# Pairing with the exposed strand of a UspA domain

An exposed β-strand poses a mixed chemical problem. Its backbone offers hydrogen bonds, its greasy side chains need covering, and charged neighbours must be accommodated. This site, on a UspA domain-containing protein from Bacillota, has all three features: a valine-rich strand flanked by helices carrying lysine and arginine.

Target sequence: MLKLLVPIDGSERSKQSIDWIKGRYKPEEVSVTLLMVREDWDNIRCKEQYAAAKEEVLPLLQQSADTLSGFSVVTEVRFGRAGEEILRFAEEKEIDTIVMTKSTKSGWIQMIGSVATQVVKYAKCVVVIVPEQPTKQTGN

Starting design, a 63-residue minibinder: PPPLDEQLNQVYDRGLGAVLLEKAEGNVAVISDPAMARMGLDKDDAADRQRMLEIAAAILKVQ

The predicted pose of the binder on its target:
Amino acid sequence: MLKLLVPIDGSERSKQSIDWIKGRYKPEEVSVTLLMVREDWDNIRCKEQYAAAKEEVLPLLQQSADTLSGFSVVTEVRFGRAGEEILRFAEEKEIDTIVMTKSTKSGWIQMIGSVATQVVKYAKCVVVIVPEQPTKQTGN
Amino acid sequence: PPPLDEQLNQVYDRGLGAVLLEKAEGNVAVISDPAMARMGLDKDDAADRQRMLEIAAAILKVQ
């Protein structure tokens, strides 16, 4: 059983990674962790503030988890710099494959982002990069 | 903008530290130098490079 990690940033890009998994794997082949990293941790000083910050994003994570109906799915929230926390989580939980989109801030210009760049350079597991939009079909 | 595989090659200074496999849909599997080391694969060995391609193909569910 492969352990897949999908970073979630609340955008439609996370849906493309989830759709890629659903299109290629049967539920019994994989376990999926949906990880959101909150980078606004500087303003969080106590257990109550951490719990509130986590609770803010749980509906979004659950919405994403619901699109993986039938799969073994776990949701996780971490605090820190996105690339560092993704890499730390992947090593800590012995993730077999990280599935990410290459996502960019500049609309649909297809540049790999800084988080994906850090992850592909330093991950000790396979990283799959899924495009934000399908490339053109072959044979048509 | 450069294709995804060219962008990823710019991340890696020394070539085969990453296995890039592009399908008709543009999906790419990357195996970094640290990941190769953990897999016990030598990027300078031809059989190990072929094994990287087989691992990437299996993950991407390609032939």
């Amino acid at each position: 059983m492969l352990k897949l990690l999908v970073p979630i940033d609340g955008s439609e890009r996370s849906k493309q990674s989830i759709d890629w998994i659903k299109g290629r794997y049967k539920p019994e082949e994989v376990s999926v962790t949906l990880l959101m990293v909150r980078e606004d941790w500087d303003n969080i000083r106590c257990k109550e503030q951490y719990a509130a910050a986590k609770e803010e994003v749980l509906p979004l994570l659950q919405q994403s988890a619901d699109t993986l109906s039938g799969f073994s799915v776990v949701t996780e929230v971490r605090f820190g710099r996105a690339g560092e926390e993704i890499l730390r989580f992947a090593e800590e939980k012995e993730i077999d494959t990280i599935v990410m989109t290459k996502s960019t801030k500049s609309g649909w210009i297809q540049m790999i982002g800084s988080v994906a760049t850090q992850v592909v350079k330093y991950a000790k597991c396979v990283v799959v990069i899924v495009p934000e939009q399908p490339t053109k079909q072959t044979g048509n | 903008p450069p294709p995804l595989d060219e962008q990823l090659n710019q991340v890696y200074d020394r070539g085969l530290g990453a296995v890039l496999l592009e399908k008709a849909e543009g999906n790419v599997a990357v195996i970094s130098d640290p990941a190769m080391a953990r897999m016990g694969l030598d990027k300078d060995d031809a059989a190990d490079r072929q094994r990287m391609l087989e691992i990437a193909a299996a993950i991407l569910k390609v032939q």

No affinity was measured here; every structure and outcome is a computed prediction.

A script chose the edits, applying each set to the current lead, the best design so far. At the start, binder Val28 and Val30 paired backbone to backbone with target Ile129 and Val127, with a binder helix on either side of that strand in the sequence.

## The N-terminal loop and the flanking helices

The first design combined Q7A, A29Y and A35Y. Binder Gln7 had hydrogen-bonded to the backbone of target Gln110 and Ile112, Ala29 had grazed the target's strand, and Ala35 had rested on target Lys124 and Cys125. With these edits in place, the target was predicted to be engaged far worse than by the starting design. No reliable pose emerged. The tyrosines may have been too bulky, though Gln7's bonding group was also gone.

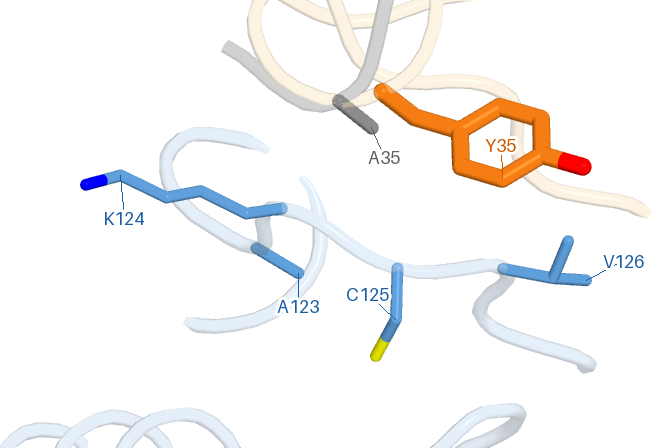
A35Y beside target Lys124 and Cys125, with the old side chain gray, the new one orange and target residues blue. Throughout, dashed lines are the polar contacts of just the one model drawn; a bond that most other predictions lack is treated as absent in the text.

Next came E25K and L60P. Binder Glu25 had formed a salt bridge with target Arg24, and Leu60 had lain against target Trp20 and Val128. The predicted call was much reduced binding, with no dependable placement. Lysine would repel the arginine and proline could disrupt the binder's helix, so either might be responsible.

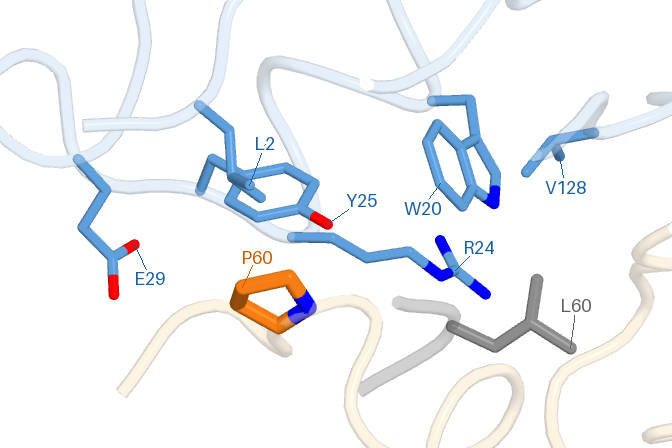
L60P near target Trp20 and Val128, with the variant laid onto the earlier design's pose.

The binder was then modified through L4Q, Q7W and V28A. Its Leu4 had touched target Lys102 and Ile129, Gln7 had held the target's loop around Met111, and Val28 had paired with target Ile129. Predicted affinity rose sharply, making this the current lead. Ala28 kept the backbone bond, neither Gln4 nor Trp7 made steady target contact, and Glu25 lost its salt bridge. These contacts do not explain the gain.

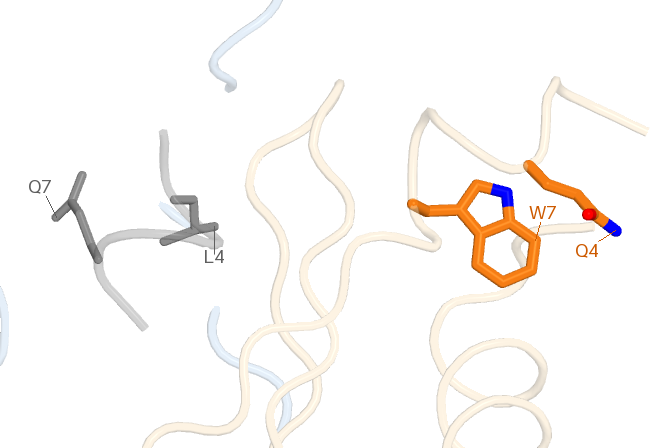
Q7W and L4Q, with the old binder laid onto the new pose and no target residue close enough to draw.

A24N changed a binder loop residue with no lasting target contact, while M39Q replaced a methionine that brushed target Val126. With both in place, modelled engagement was far worse than the current lead's, and the pose was uncertain. Such slight contacts offer little explanation; the binder's own fold may have suffered.

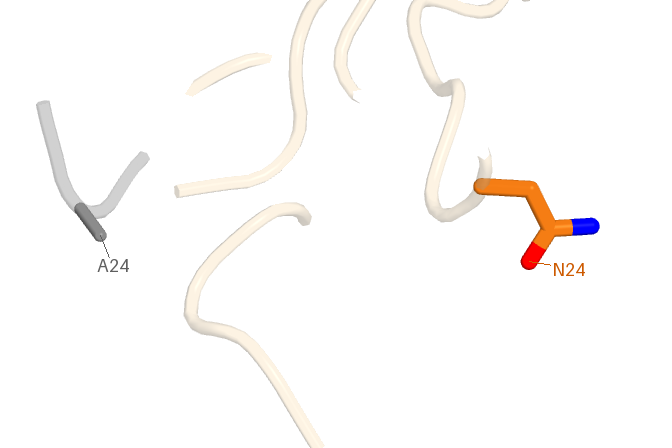
A24N, with the variant laid onto the earlier design's pose and no target residue close enough to draw.

## Around the target's Trp20 and Arg24

K23Y, I31L and L60I followed. Binder Lys23 had made no steady contact, Ile31 had skimmed target Val126, and Leu60 had covered target Trp20 and Val128 while its backbone bonded to target Arg24. Binding was predicted to drop steeply, and no convincing pose was found. Isoleucine branches nearer the backbone than leucine, so the two swaps may have upset the packing.

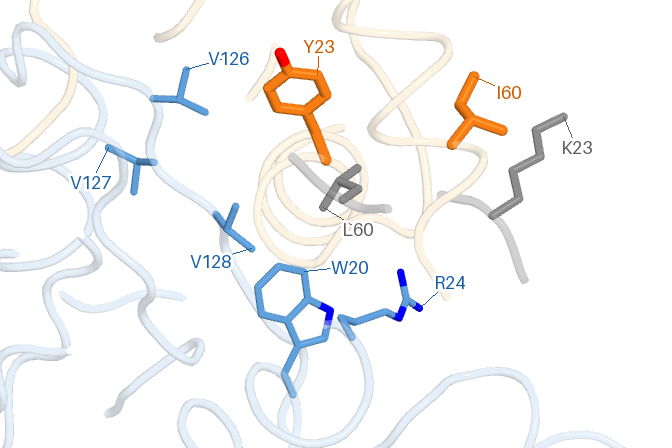
L60I and K23Y with target Trp20, Arg24 and Val128, the variant laid onto the earlier design's pose.

K23D and E25D altered the same free binder lysine and a glutamate that now only grazed target Arg24, Pro131 and Pro134. Predicted affinity rose, and the design became the current lead. Both aspartates formed salt bridges with target Arg24, while binder Glu22 lost its bridge to that residue and Leu60 slipped off target Trp20. A more negative loop plausibly suited the arginine.

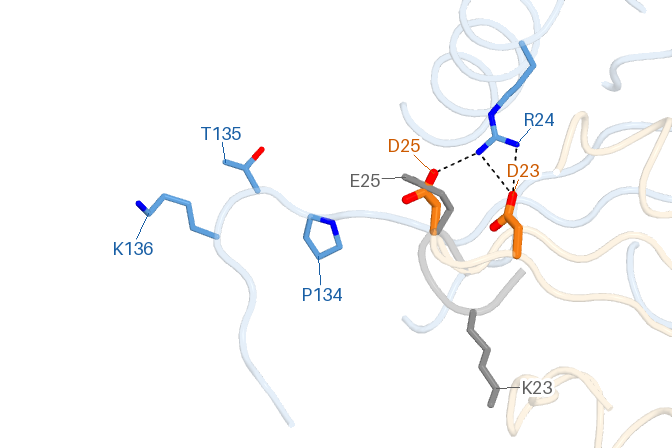
E25D and K23D beside target Arg24.

## The paired strand and its borders

L8A trimmed a binder leucine that no longer held the target, and V30I enlarged the valine that touched target Val120 and paired with target Val127. With these in place, the target was predicted to be engaged about as well as before, so the current lead stayed. Ile30 kept both interactions, suggesting room for an extra methyl group.

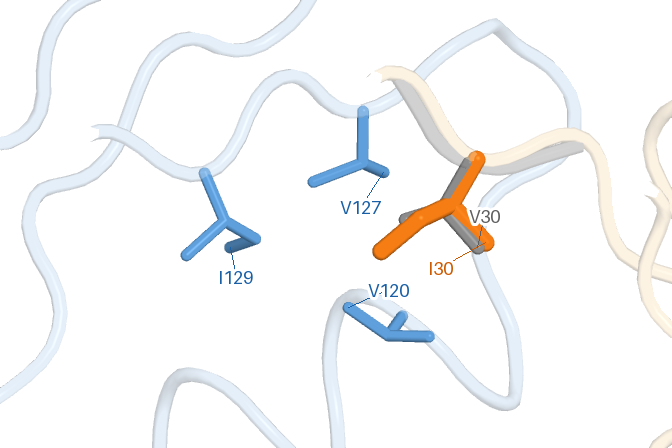
V30I among target Val120, Val127 and Ile129.

L8E changed that same idle leucine, and K61A removed a binder lysine that lay on target Arg24 and Tyr25 and bridged to target Glu29. The prediction was essentially unchanged binding, and neither edit was kept. Glu8 made no steady contact, Ala61 touched only target Arg24, and both binder aspartates lost their bridges. New packing, including binder Leu20 on target Trp108, may have compensated.

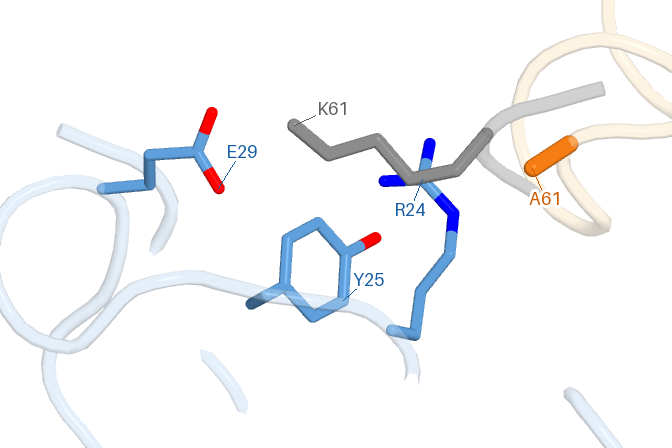
K61A near target Arg24, Tyr25 and Glu29.

D23W, A28L and S32Q enlarged three binder residues. Asp23 had bridged to target Arg24, Ala28 had paired with target Ile129, and Ser32 had bonded to the backbone of target Val120. Predicted affinity fell heavily, leaving no trustworthy pose. Crowding along the strand and the lost charge were both plausible causes.

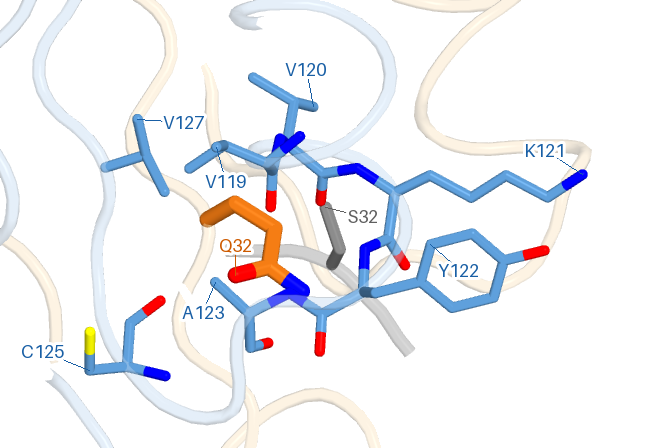
S32Q near target Val120 and Ala123, with the variant laid onto the earlier design's pose.

D25W and S32H replaced the binder's other aspartate on target Arg24 and, again, the serine bonded to target Val120. With this pair in place, modelled engagement was far worse than the current lead's. The binder shifted: His32 kept the bond and packed on target Val120, but Trp25 only skimmed the target's tail and Asp23 lost its bridge too. The larger rings probably disturbed the binder's seating.

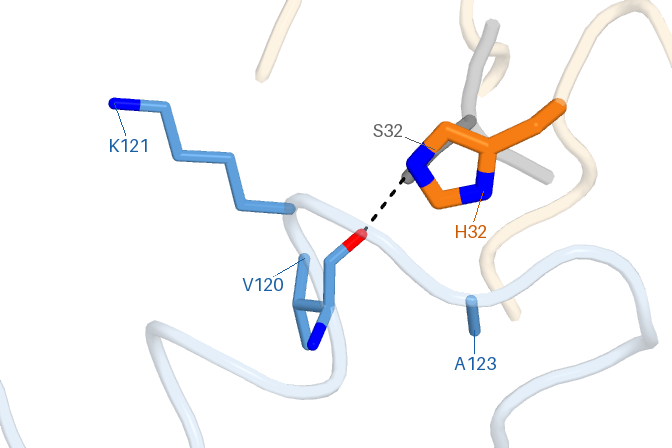
S32H beside target Val120, Lys121 and Ala123.

## The hydrophobic patch around the target's Val128

The next design carried L8F, A29R and L60Q. Binder Leu8 had no steady contact, Ala29 lightly touched the target's strand, and Leu60 sat on target Val128 with a backbone bond to target Arg24. The predicted call was reduced binding. Phe8 found no partner, Arg29 merely brushed the strand, and Gln60 only grazed target Arg24. Losing the nonpolar cover on target Val128 likely contributed.

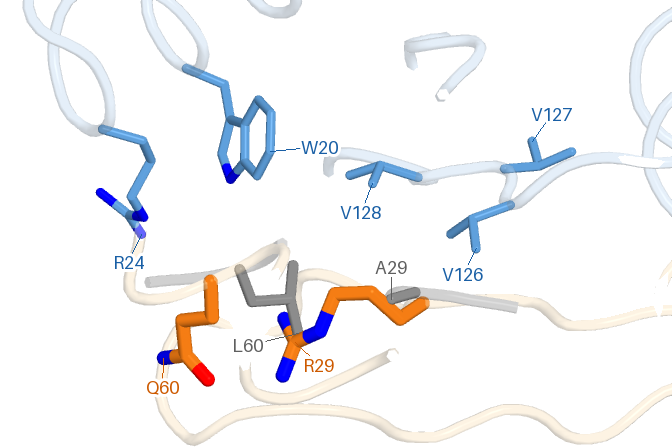
L60Q and A29R with target Trp20, Arg24 and Val126 to Val128.

W7L and N27M came next. In the current lead, binder Trp7 had settled on target Lys102 and Ile129, while Asn27 lightly touched target Trp20, Arg24 and Ile129 to Pro131. Computed affinity fell. Leu7 moved to target Thr117, and Met27 packed on target Trp20, Val130 and Pro131. That added packing may not have repaid the loss of the tryptophan's broad ring.

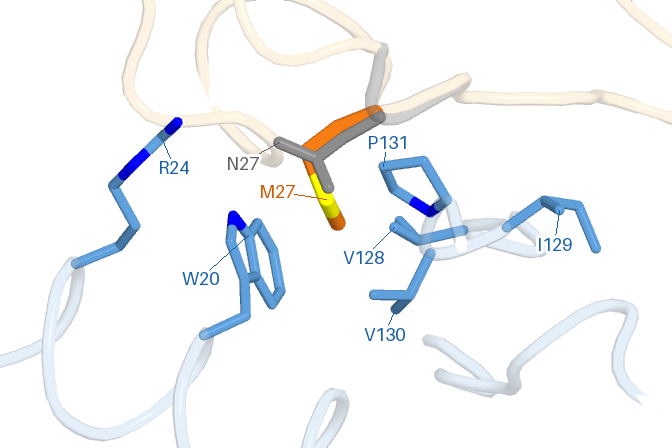
N27M near target Trp20, Val130 and Pro131.

I55V shortened a binder residue that just reached target Val126, and L60M replaced the leucine on target Val128. With both in place, predicted engagement was worse than the current lead's. Val55 lost its contact, while Met60 retained the leucine's interactions. A smaller side chain and a more flexible one may have loosened the fit.

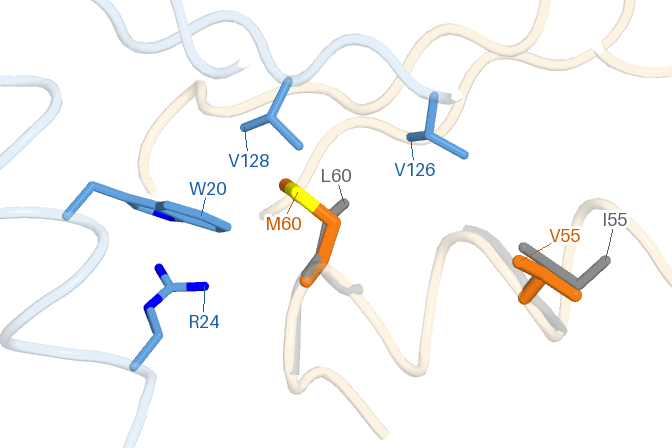
L60M and I55V with target Trp20, Arg24, Val126 and Val128.

## The strand's centre and the outer positions

D5E changed a binder residue with no regular target contact, and V30I revisited the valine on target Val120 and Val127. Predicted binding stayed about level, and the current lead was retained. Glu5 remained unengaged and Ile30 again preserved the valine's contacts, supporting the idea that either branched residue fits.

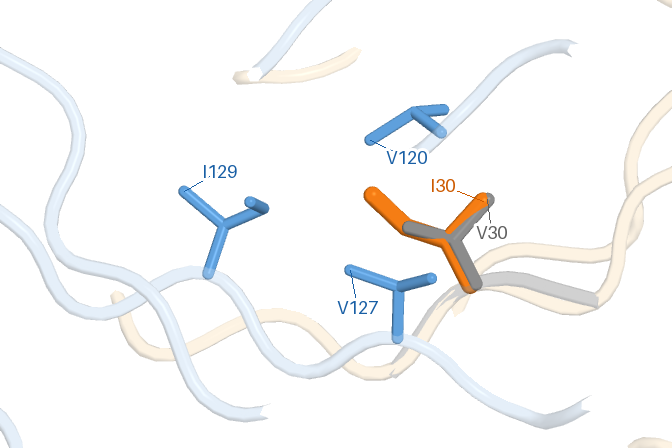
V30I with target Val120, Val127 and Ile129.

Q10I and A37E modified two binder positions, neither in steady contact with the target. Predicted affinity rose, and this became the current lead. Neither new side chain engaged the target either. Elsewhere, binder Asn27 gained a hydrogen bond to target Trp20, Val30 packed on target Val127, and Ser32 switched its bond to the backbone of target Ala123. The benefit was presumably indirect, perhaps through the binder's shape.

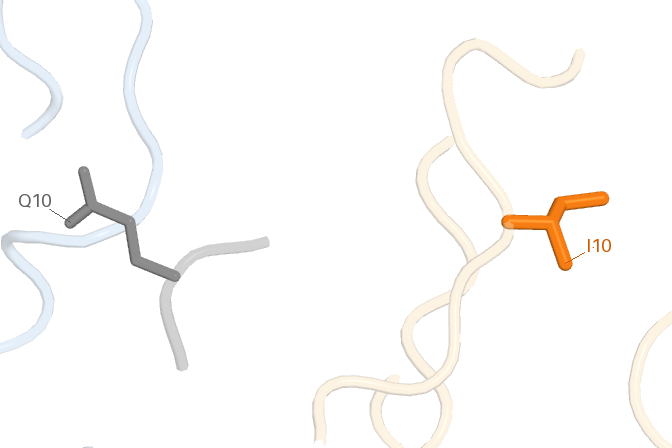
Q10I, with the old binder laid onto the new pose and no target residue close enough to draw.

## The turn at the target's Lys124

V30A, I31V and A35L were tried together. Binder Val30 had packed on target Val120 and Val127, Ile31 had brushed target Val126, and Ala35 had sat on target Lys124 and Cys125. With these in place, modelled engagement was far worse. Ala30 kept its backbone bond but stopped packing on target Val127, Val31 lost contact, and Leu35 reached target Val126. The bridges to target Arg24 vanished too. Thinning the strand while thickening the helix may have unseated the binder.

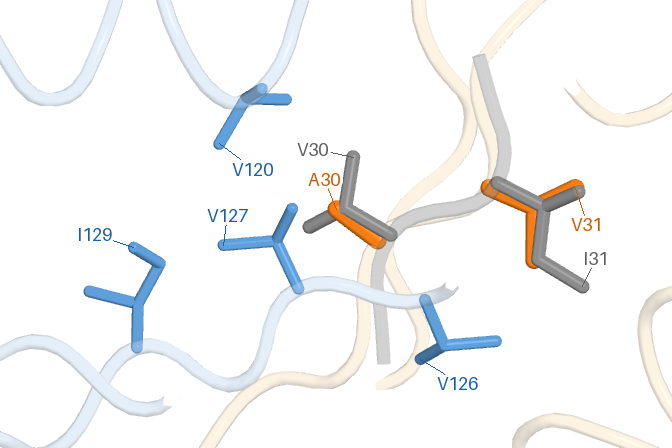
V30A and I31V with target Val120, Val126, Val127 and Ile129.

A29R and A58N replaced binder alanines that grazed the target's strand and its Tyr25, respectively. The predicted call was greatly reduced binding. Arg29 packed on target Val126 and Val128, and Asn58 brushed target Leu2, but binder Asn27 let go of target Trp20 and Asp23 lost its bridge. A long, charged side chain probably sat poorly among the valines.

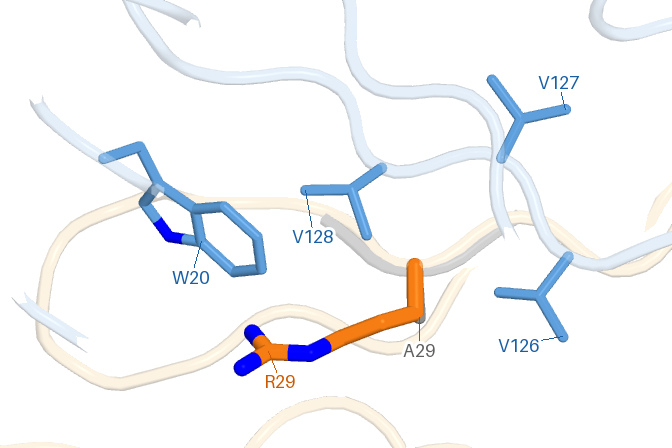
A29R near target Trp20 and Val126 to Val128.

A29T and A35I put branched side chains in place of the binder alanines facing the target's strand and its Lys124 and Cys125. Predicted affinity fell sharply. Thr29 still touched the strand only lightly and Ile35 extended to target Val126, while binder Asn27 left target Pro131 and Arg38 lost its bridge to target Glu91. Even modest bulk may have wedged the surfaces apart.

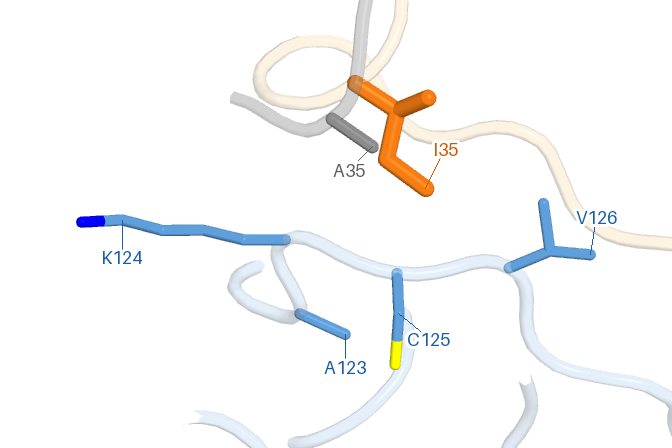
A35I beside target Lys124, Cys125 and Val126.

R38E reversed the charge of a binder arginine that bridged to target Glu91 but also lay against the positive target Lys124; A58M enlarged the alanine near target Tyr25. With both in place, predicted engagement roughly matched the current lead, which stayed. Glu38 still packed on target Lys124, and Met58 still only grazed the tyrosine. Losing an attraction and a repulsion together may have evened out.

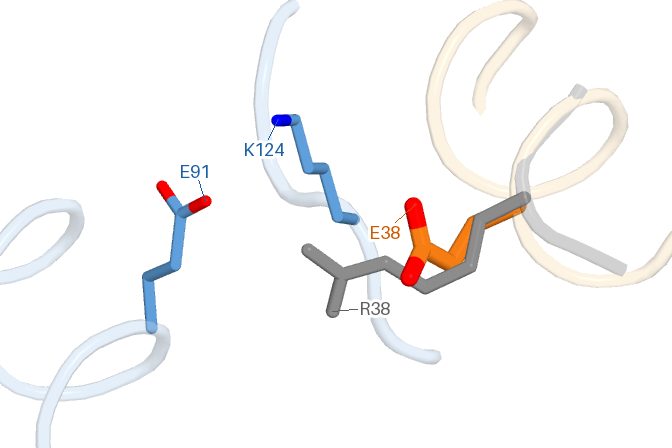
R38E with target Glu91 and Lys124.

## What this surface asks of a binder

The best design carried L4Q, Q7W, Q10I, K23D, E25D, V28A and A37E. It was predicted to bind far better than the start, with a confidently modelled interface.

Its sequence: PPPQDEWLNIVYDRGLGAVLLEDADGNAAVISDPAMERMGLDKDDAADRQRMLEIAAAILKVQ

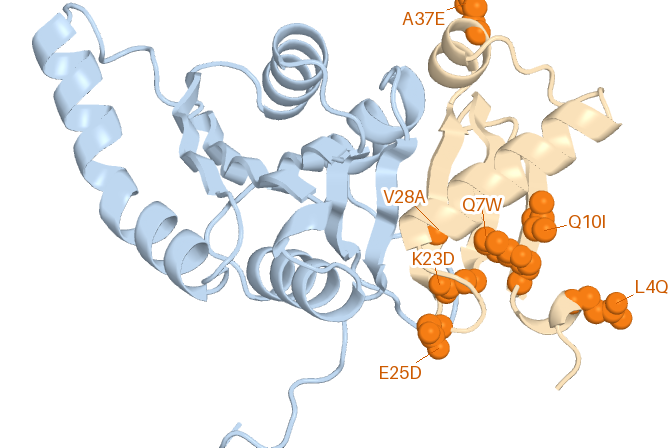
The final complex, with the target pale blue, the binder pale orange and side chains that differ from the start as orange spheres.

Because edits came in groups, individual preferences remain inferences. The predictions favor a binder strand paired with target Ile129 and Val127, with alanine at binder position 28 and valine or isoleucine at 30. They favor small residues close by, namely binder Ala29, Ser32 and Ala35; every design that enlarged one of these fared worse.

Around the strand, they favor nonpolar cover from binder Leu60 on target Trp20 and Val128, and every design replacing that leucine lost ground. Binder Ile59 on target Val126 and Leu16 on target Val120 and Lys121 extended the cover, while Asn27 hydrogen-bonded to target Trp20. At the rim, the predictions favor acidic residues at binder positions 23 and 25 facing target Arg24, whereas the salt bridges from binder Arg38 and Lys61 appeared dispensable.

What they disfavor is bulk where the backbones approach, and polar or helix-breaking residues over the hydrophobic patch. Extra contacts did not rescue designs that disturbed this fit.